Biochemist: The target is a DUF2294 family protein from Chloroflexota: MAQLQIVYLLRPGTQEQWRRLYQEVAESRREQFEESCRHMGITQVQVRLVQMLHSDLMLMTLHTREPQKTLQELASAERPFERWLRAQLQGLLGWNVQDVVTGLLDSQGDLIFTWSPKM

The starting design is a 70-residue minibinder: SLALREAKREFVDRLAAELRVQNGRLTEDEARSFAASVHLQAVTILLRRGNLTPASIRAFRDQFIEQLRS

Predicted complex (target, then binder):
């Protein structure tokens, strides 16, 4: 079981919008989210927000048995729910969400495995 | 390479210190774990762009810290 960790900066002033998105995904869109995760091989998603002075850090941890497949599916996700979620995240985060995912995919398998503690 | 290992150490030390300045409830271990994750992300992005050097790693760190401060 591997963990993919992605760190984003939440744009200043968007904490309430993030909370509403989180609740929508966990409640009214939960089945769509869970089906998307199953399709991508994601077994668990954890999100942690850490307060900063002006922006929050968001640590997203994706648990997967096939991290390269998961990144490939994230990079090519074109189903309506996935397009919707990506658009929501792009409005809230300071970095381009797709550039981070594509960068992780293009880093070759060695970098995915080097996020383990032994460098 | 030795130069990239030194750049990693500097990245993690500097960013972890800034995170703890901005949120005093973070433990040193938590701040260093966050900083290491950001470093890994920086490495993967810079590799994709063909621009992974000690200088570009430092620039990425400085930009990230600037965004934290703005």
């Amino acid at each position: 079981m591997a963990q993919l960790q992605i760190v984003y900066l939440l744009r200043p002033g968007t904490q309430e919008q993030w909370r509403r998105l989180y609740q929508e995904v966990a409640e009214s869109r939960r089945e769509q989210f869970e089906e998307s995760c199953r399709h991508m091989g994601i077994t668990q998603v954890q999100v942690r927000l850490v307060q900063m002075l002006h922006s929050d850090l968001m640590l997203m941890t994706l648990h997967t048995r096939e991290p390269q497949k998961t990144l490939q599916e994230l990079a090519s996700a074109e189903r309506p729910f996935e397009r919707w979620l990506r658009a929501q995240l792009q409005g809230l985060l300071g970095w381009n969400v797709q550039d981070v995912v594509t960068g992780l995919l293009d880093s070759q398998g060695d970098l995915i495995f080097t996020w383990s503690p032994k460098m | 390479s030795l130069a990239l290992r030194e750049a990693k150490r500097e990245f993690v030390d500097r960013l972890a210190a800034e995170l703890r300045v901005q949120n005093g409830r973070l433990t040193e271990d938590e701040a260093r774990s966050f900083a290491a994750s950001v470093h890994l992300q920086a490495v993967t992005i810079l590799l994709r762009r063909g621009n992974l050097t000690p200088a570009s790693i430092r620039a990425f760190r400085d930009q990230f810290i600037e965004q934290l401060r703005s």

Where do they meet?

Structural biologist: The binder's second helix lies across target strands carrying Val7 and Leu59 and reaches a helical stretch around Leu104. Its first helix and the following loop meet target residues Val50 to Leu53, while its third helix covers the target's Leu9 and Trp95. All structures and effects here come from comparing computed models, with nothing measured. Each variant is judged against the working design, the best so far.

Biochemist: What does tyrosine in place of Phe64 do in the third helix?

Structural biologist: The predicted effect is neutral. Both rings touch the target's Leu9 and Trp95, though tyrosine loses Leu57. The added hydroxyl seems tolerated without helping, so phenylalanine stays.

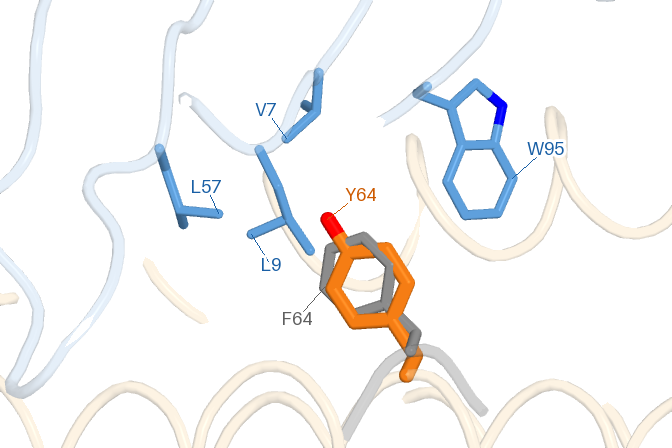
Tyrosine (orange) in place of binder Phe64 (gray), with target Val7, Leu9, Leu57 and Trp95 in blue. Throughout, dashed lines are the polar contacts of just the one model drawn; some don't hold up in repeat predictions, and the text doesn't count them.

Biochemist: And leucine in place of Asn23, in the loop after the first helix?

Structural biologist: It is predicted to impair binding greatly. Asparagine hydrogen-bonds to the backbone of target Gln51, which leucine's side chain cannot do. That may be the cause, but the variant has no reliable pose to inspect.

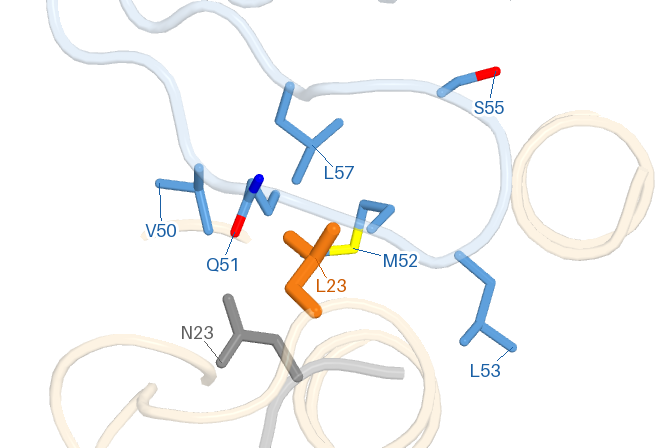
Leucine in place of Asn23, overlaid on the working design's pose near target Val50, Gln51 and Met52.

Biochemist: What about serine in place of Asn23?

Structural biologist: The predicted effect is negative. Serine is polar but may be too short to reach the target's Gln51 backbone, though its placement is uncertain.

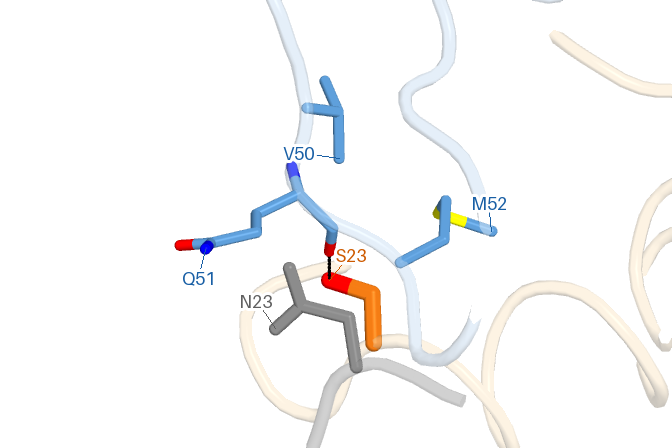
Serine in place of Asn23, beside target Val50, Gln51 and Met52.

Biochemist: Suppose we combine glutamine in place of Ser37, in the second helix, with tyrosine in place of Leu68, in the third?

Structural biologist: The predicted effect is strongly negative. Ser37 hydrogen-bonds to target Gln5, and Leu68 rests against target Leu9 and Met52. Either larger replacement could crowd its site, but the modelled complex is unreliable and the two effects cannot be separated.

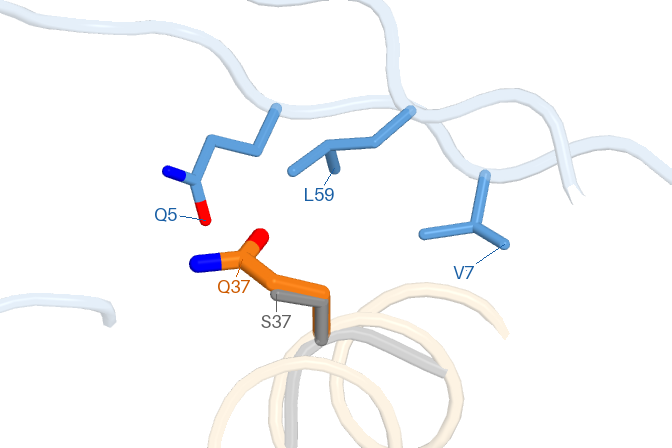
Glutamine in place of Ser37, overlaid on the working design's pose near target Gln5, Val7 and Leu59.

Biochemist: How does phenylalanine in place of Asn23 fare?

Structural biologist: It is predicted to impair binding severely. No trustworthy pose emerges, but the bulky ring, like leucine, lacks the amide that bonds to target Gln51.

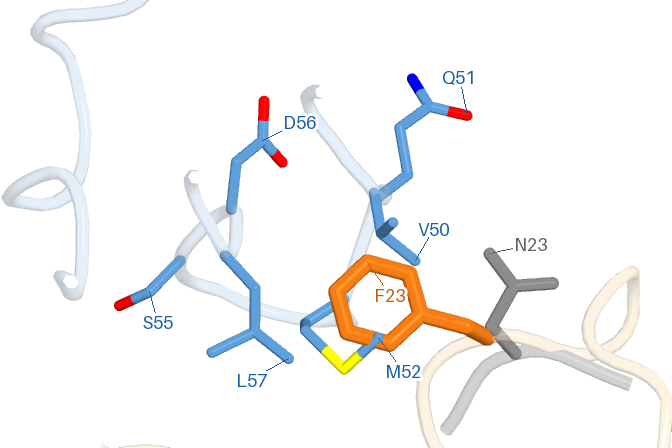
Phenylalanine in place of Asn23, overlaid on the working design's pose near target Gln51, Met52 and Leu57.

Biochemist: At the end of the first helix, what about leucine in place of Gln22?

Structural biologist: That has a negative predicted effect. Glutamine lies against target Met52 and Leu53 and hydrogen-bonds to the latter's backbone. Leucine's position is unresolved, but it could supply only the packing, which suggests the bond matters.

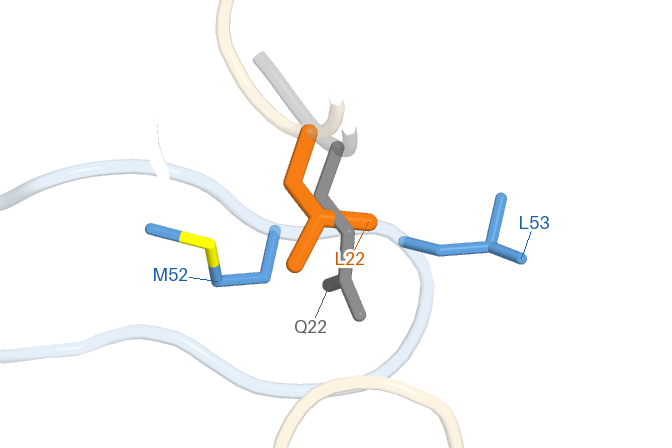
Leucine in place of Gln22, beside target Met52 and Leu53.

Biochemist: And proline in place of Gln22, together with tyrosine in place of Leu68?

Structural biologist: The pair is predicted to impair binding greatly. Proline cannot keep the bond to target Leu53 and may distort the helix, while tyrosine may crowd target Leu9 and Met52. With no dependable pose, and neither edit seen alone, I cannot apportion the loss.

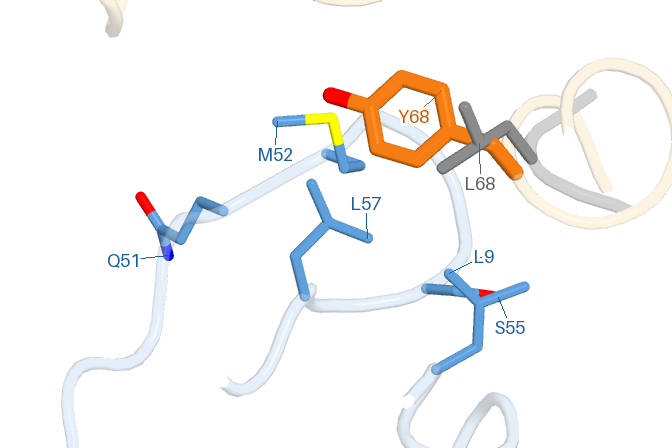
Tyrosine in place of Leu68, overlaid on the working design's pose near target Leu9, Met52 and Leu57.

Biochemist: What does arginine in place of Gln22 do?

Structural biologist: Its predicted effect is strongly negative. Its contacts are uncertain, but a long, charged side chain plausibly suits the target's greasy Met52 and Leu53 less than a neutral amide does.

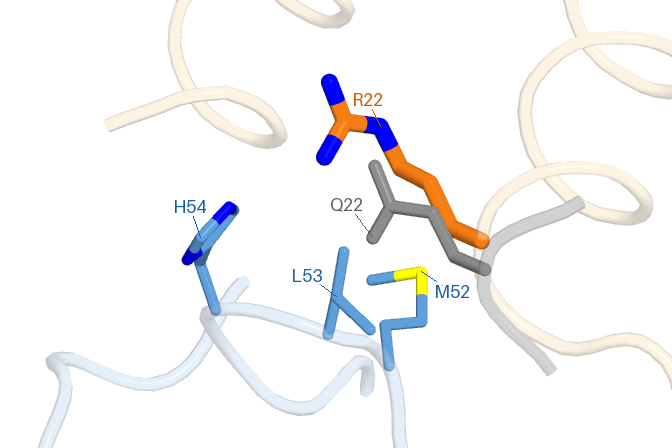
Arginine in place of Gln22, beside target Met52, Leu53 and His54.

Biochemist: In the second helix, what about glycine in place of Thr44?

Structural biologist: It is predicted to improve binding greatly, and this variant becomes the working design. Threonine sits against target Leu104, Ser107 and Leu111, whereas glycine only grazes Gly103 and Ser107. However, binder Leu40 and Gln41 now reach target Leu104, and binder Arg48 hydrogen-bonds to target Thr102, although Gln41 loses target Ile6. Glycine usually costs helix stability, but removing the side chain probably lets the two helices settle closer.

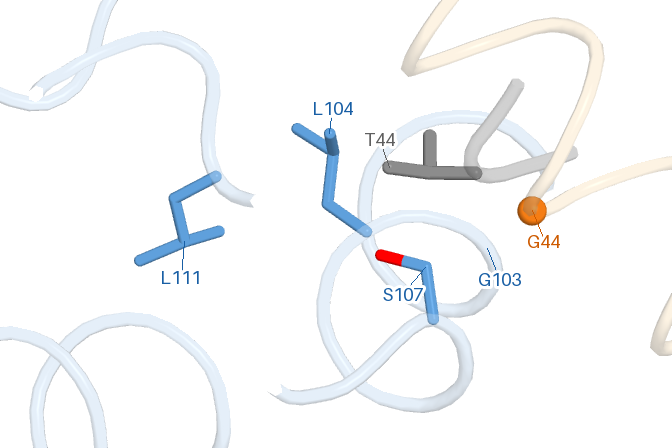
Glycine in place of Thr44, facing target Gly103, Leu104, Ser107 and Leu111.

Biochemist: What about arginine in place of Leu47, a turn further on, with asparagine in place of Arg69, near the binder's end?

Structural biologist: The predicted effect is positive, and both edits carry forward. Position 47 trades packing against target Ser107 for a salt bridge to Asp110. Binder Arg48 switches its salt bridge from target Asp99 to Asp106, and binder Ile45 meets Asp99. Position 69 only brushes target His54 either way, so charge pairing along this acidic helix is the likelier explanation, though neither edit is isolated.

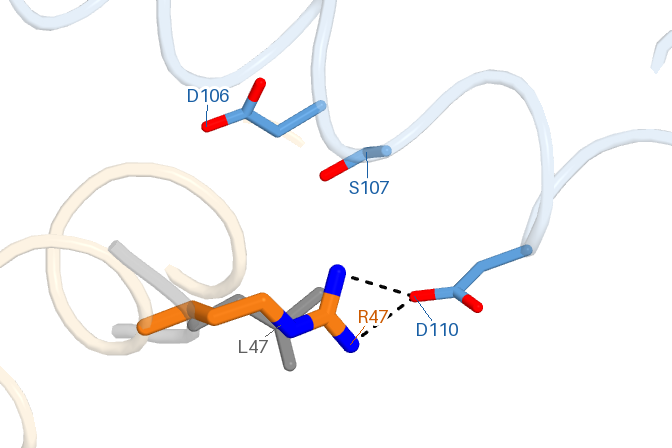
Arginine in place of Leu47, near target Asp106, Ser107 and Asp110.

Biochemist: And valine in place of Gln41, midway along the second helix?

Structural biologist: The predicted effect is strongly negative. Valine keeps contact with target Trp95 and Val100 but loses Leu104 and the hydrogen bond to Val7's backbone. Binder Arg48 also swings back from target Asp106 to Asp99. Glutamine's length and amide seem to tie the target's strand and helix together.

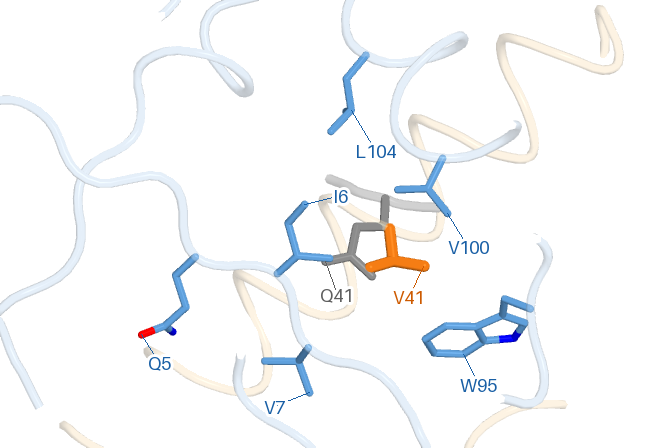
Valine in place of Gln41, among target Val7, Trp95, Val100 and Leu104.

Biochemist: Back in the loop, how does lysine in place of Asn23 do?

Structural biologist: It is predicted to impair binding severely. Lysine retains the bond to target Gln51 and the contact with Met52, even adding Val50. But binder Gln22 loses its bond to target Leu53, and binder Leu19 and Leu26 lose target Leu57 and Val50, respectively. A new backbone bond from binder Leu68 to target Ser55 apparently cannot compensate. Asparagine seems to make its bond without displacing its neighbors.

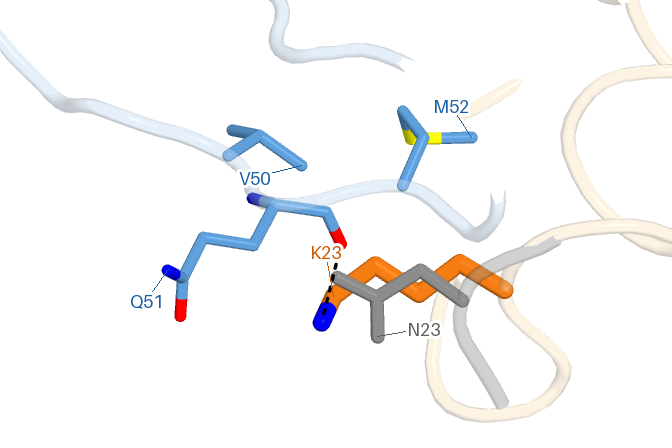
Lysine in place of Asn23, beside target Val50, Gln51 and Met52.

Biochemist: What about glutamate in place of Val38, in the second helix?

Structural biologist: Here the predicted effect is negative. Valine nestles against target Val7 and Trp95, while glutamate hardly reaches either, and binder Gln41 loses Trp95 too. A carboxylate is probably costly to strip of water in this nonpolar patch.

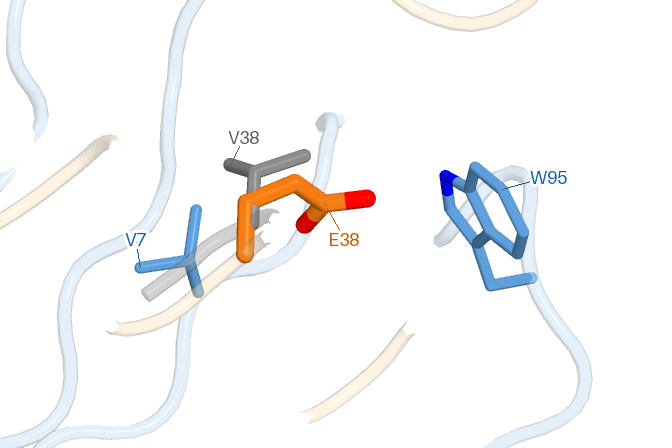
Glutamate in place of Val38, near target Val7 and Trp95.

Biochemist: And isoleucine in place of Phe34, a turn earlier?

Structural biologist: That edit is predicted to improve binding and joins the working design. Phenylalanine at this stage contacts only target Leu59, whereas isoleucine also reaches Val7. The branched shape may fit the strands better, even though binder Leu19 and Ile45 lose target Leu57 and Asp99, respectively.

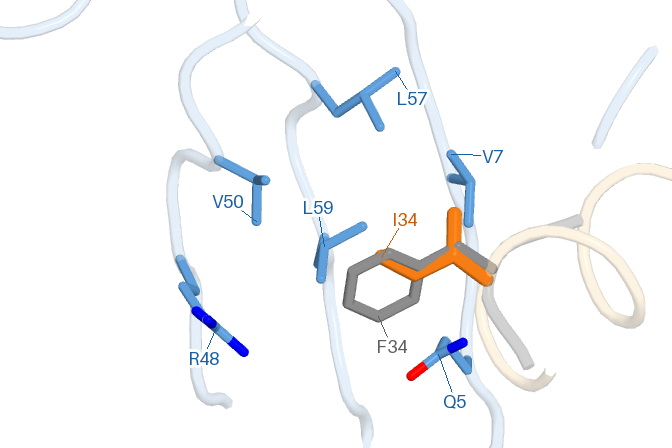
Isoleucine in place of Phe34, among target Val7, Val50, Leu57 and Leu59.

Biochemist: What happens with tyrosine in place of Gly44?

Structural biologist: The predicted effect is strongly negative. Tyrosine touches target Gly103, Leu104, Ser107 and Leu111, but glycine's backbone hydrogen bond to Ser107 disappears. Binder Leu40 and Gln41 lose target Leu104, and binder Arg48 loses its bond to Thr102. Like threonine, the ring seems to wedge the helices apart, making its own contacts at its neighbors' expense.

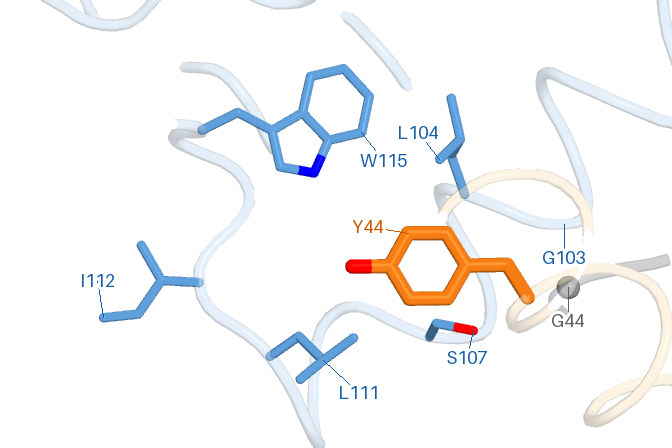
Tyrosine in place of Gly44, facing target Gly103, Leu104, Ser107 and Leu111.

Biochemist: And tyrosine in place of the binder's Arg48, late in the second helix?

Structural biologist: It is predicted to impair binding. Tyrosine still leans on target Thr102 but gives up the hydrogen bond there and the salt bridge to Asp106. Binder Arg49 picks up target Asp99, apparently too little to replace them.

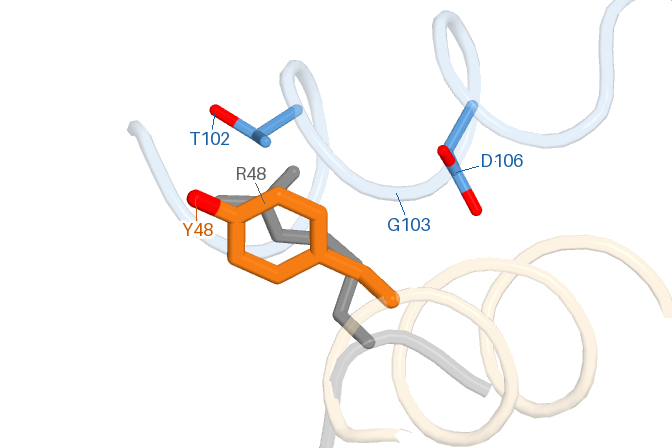
Tyrosine in place of binder Arg48, near target Thr102, Gly103 and Asp106.

Biochemist: What about methionine in place of Leu19, in the first helix, with histidine in place of Phe60, in the third?

Structural biologist: Predicted binding is essentially unchanged, so neither edit is kept. Methionine holds target Met52 and adds Leu57, while histidine preserves the ring contact with Trp95. Elsewhere, gains such as binder Arg49 pairing with target Asp99 may offset binder Arg48's lost bond to Thr102. The edits could also mask each other.

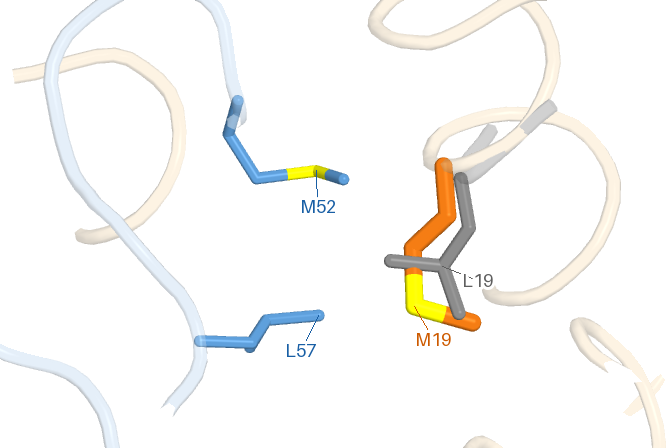
Methionine in place of Leu19, beside target Met52 and Leu57.

Biochemist: And leucine in place of Gln41, plus leucine in place of Gln67 in the third helix?

Structural biologist: Together they are predicted to impair binding greatly. Position 67 goes from glancing contacts to packing against target Leu9. Leu41 touches target Trp95 and Val100 but loses Leu104 and the Val7 backbone bond. That echoes valine and points toward position 41, without clearing the other edit.

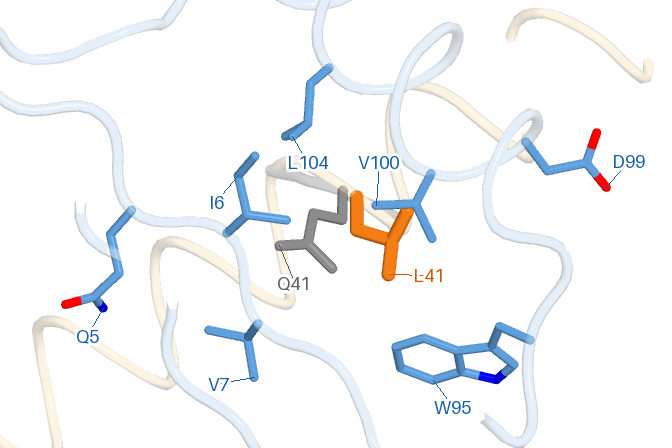
Leucine in place of Gln41, among target Val7, Trp95, Val100 and Leu104.

Biochemist: Early in the second helix, what does aspartate in place of Glu30 do?

Structural biologist: Its predicted effect is neutral. Both acids form a salt bridge with the target's Arg48, so the shorter reach seems sufficient. Glutamate stays.

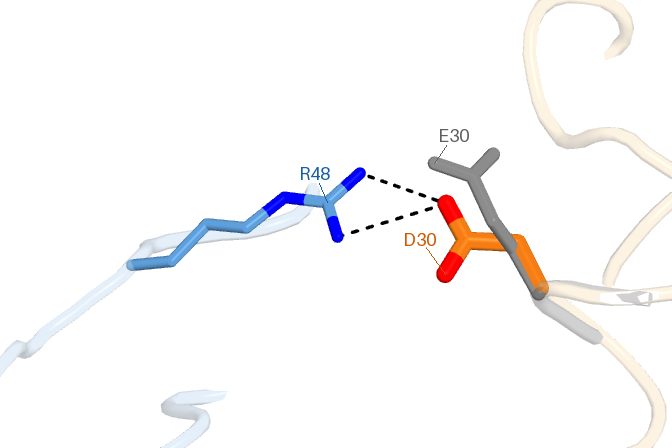
Aspartate in place of Glu30, beside target Arg48.

Biochemist: Which design ranks best overall?

Structural biologist: The one with isoleucine in place of Phe34, glycine in place of Thr44, arginine in place of Leu47 and asparagine in place of Arg69. Together these are predicted to improve binding greatly over the start, with a confidently modelled interface.

Its sequence is: SLALREAKREFVDRLAAELRVQNGRLTEDEARSIAASVHLQAVGILRRRGNLTPASIRAFRDQFIEQLNS

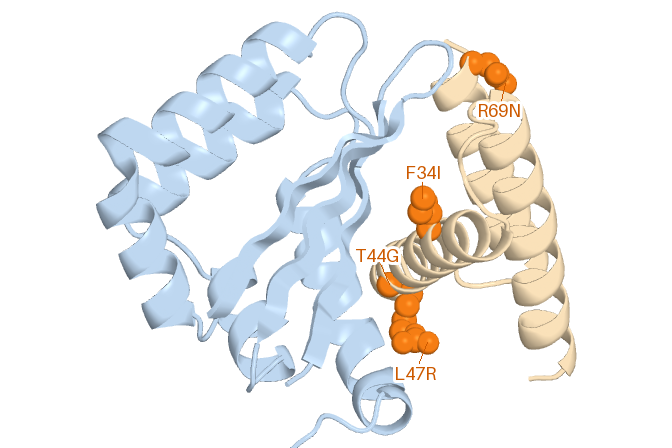
The final complex, with the target pale blue, the binder pale orange and side chains that differ from the start as orange spheres.

Biochemist: So what does this target want from a binder?

Structural biologist: The predictions favor amides that bond to the target's backbone: binder Gln22, Asn23 and Gln41. Around them they favor nonpolar packing, with binder Ile34 and Val38 on the strands, Leu40 on target Leu104, Leu19 and Leu68 on target Met52, and rings at 60 and 64 on target Trp95. Against the target's helix they prefer glycine at 44, with arginines at 47 and 48 facing target Asp110 and Asp106. Either acid at 30 pairs with the target's Arg48. They disfavor bulk at 44, negative charge at 38, losing the arginine at 48, and trading those three amides for greasy or long, charged side chains.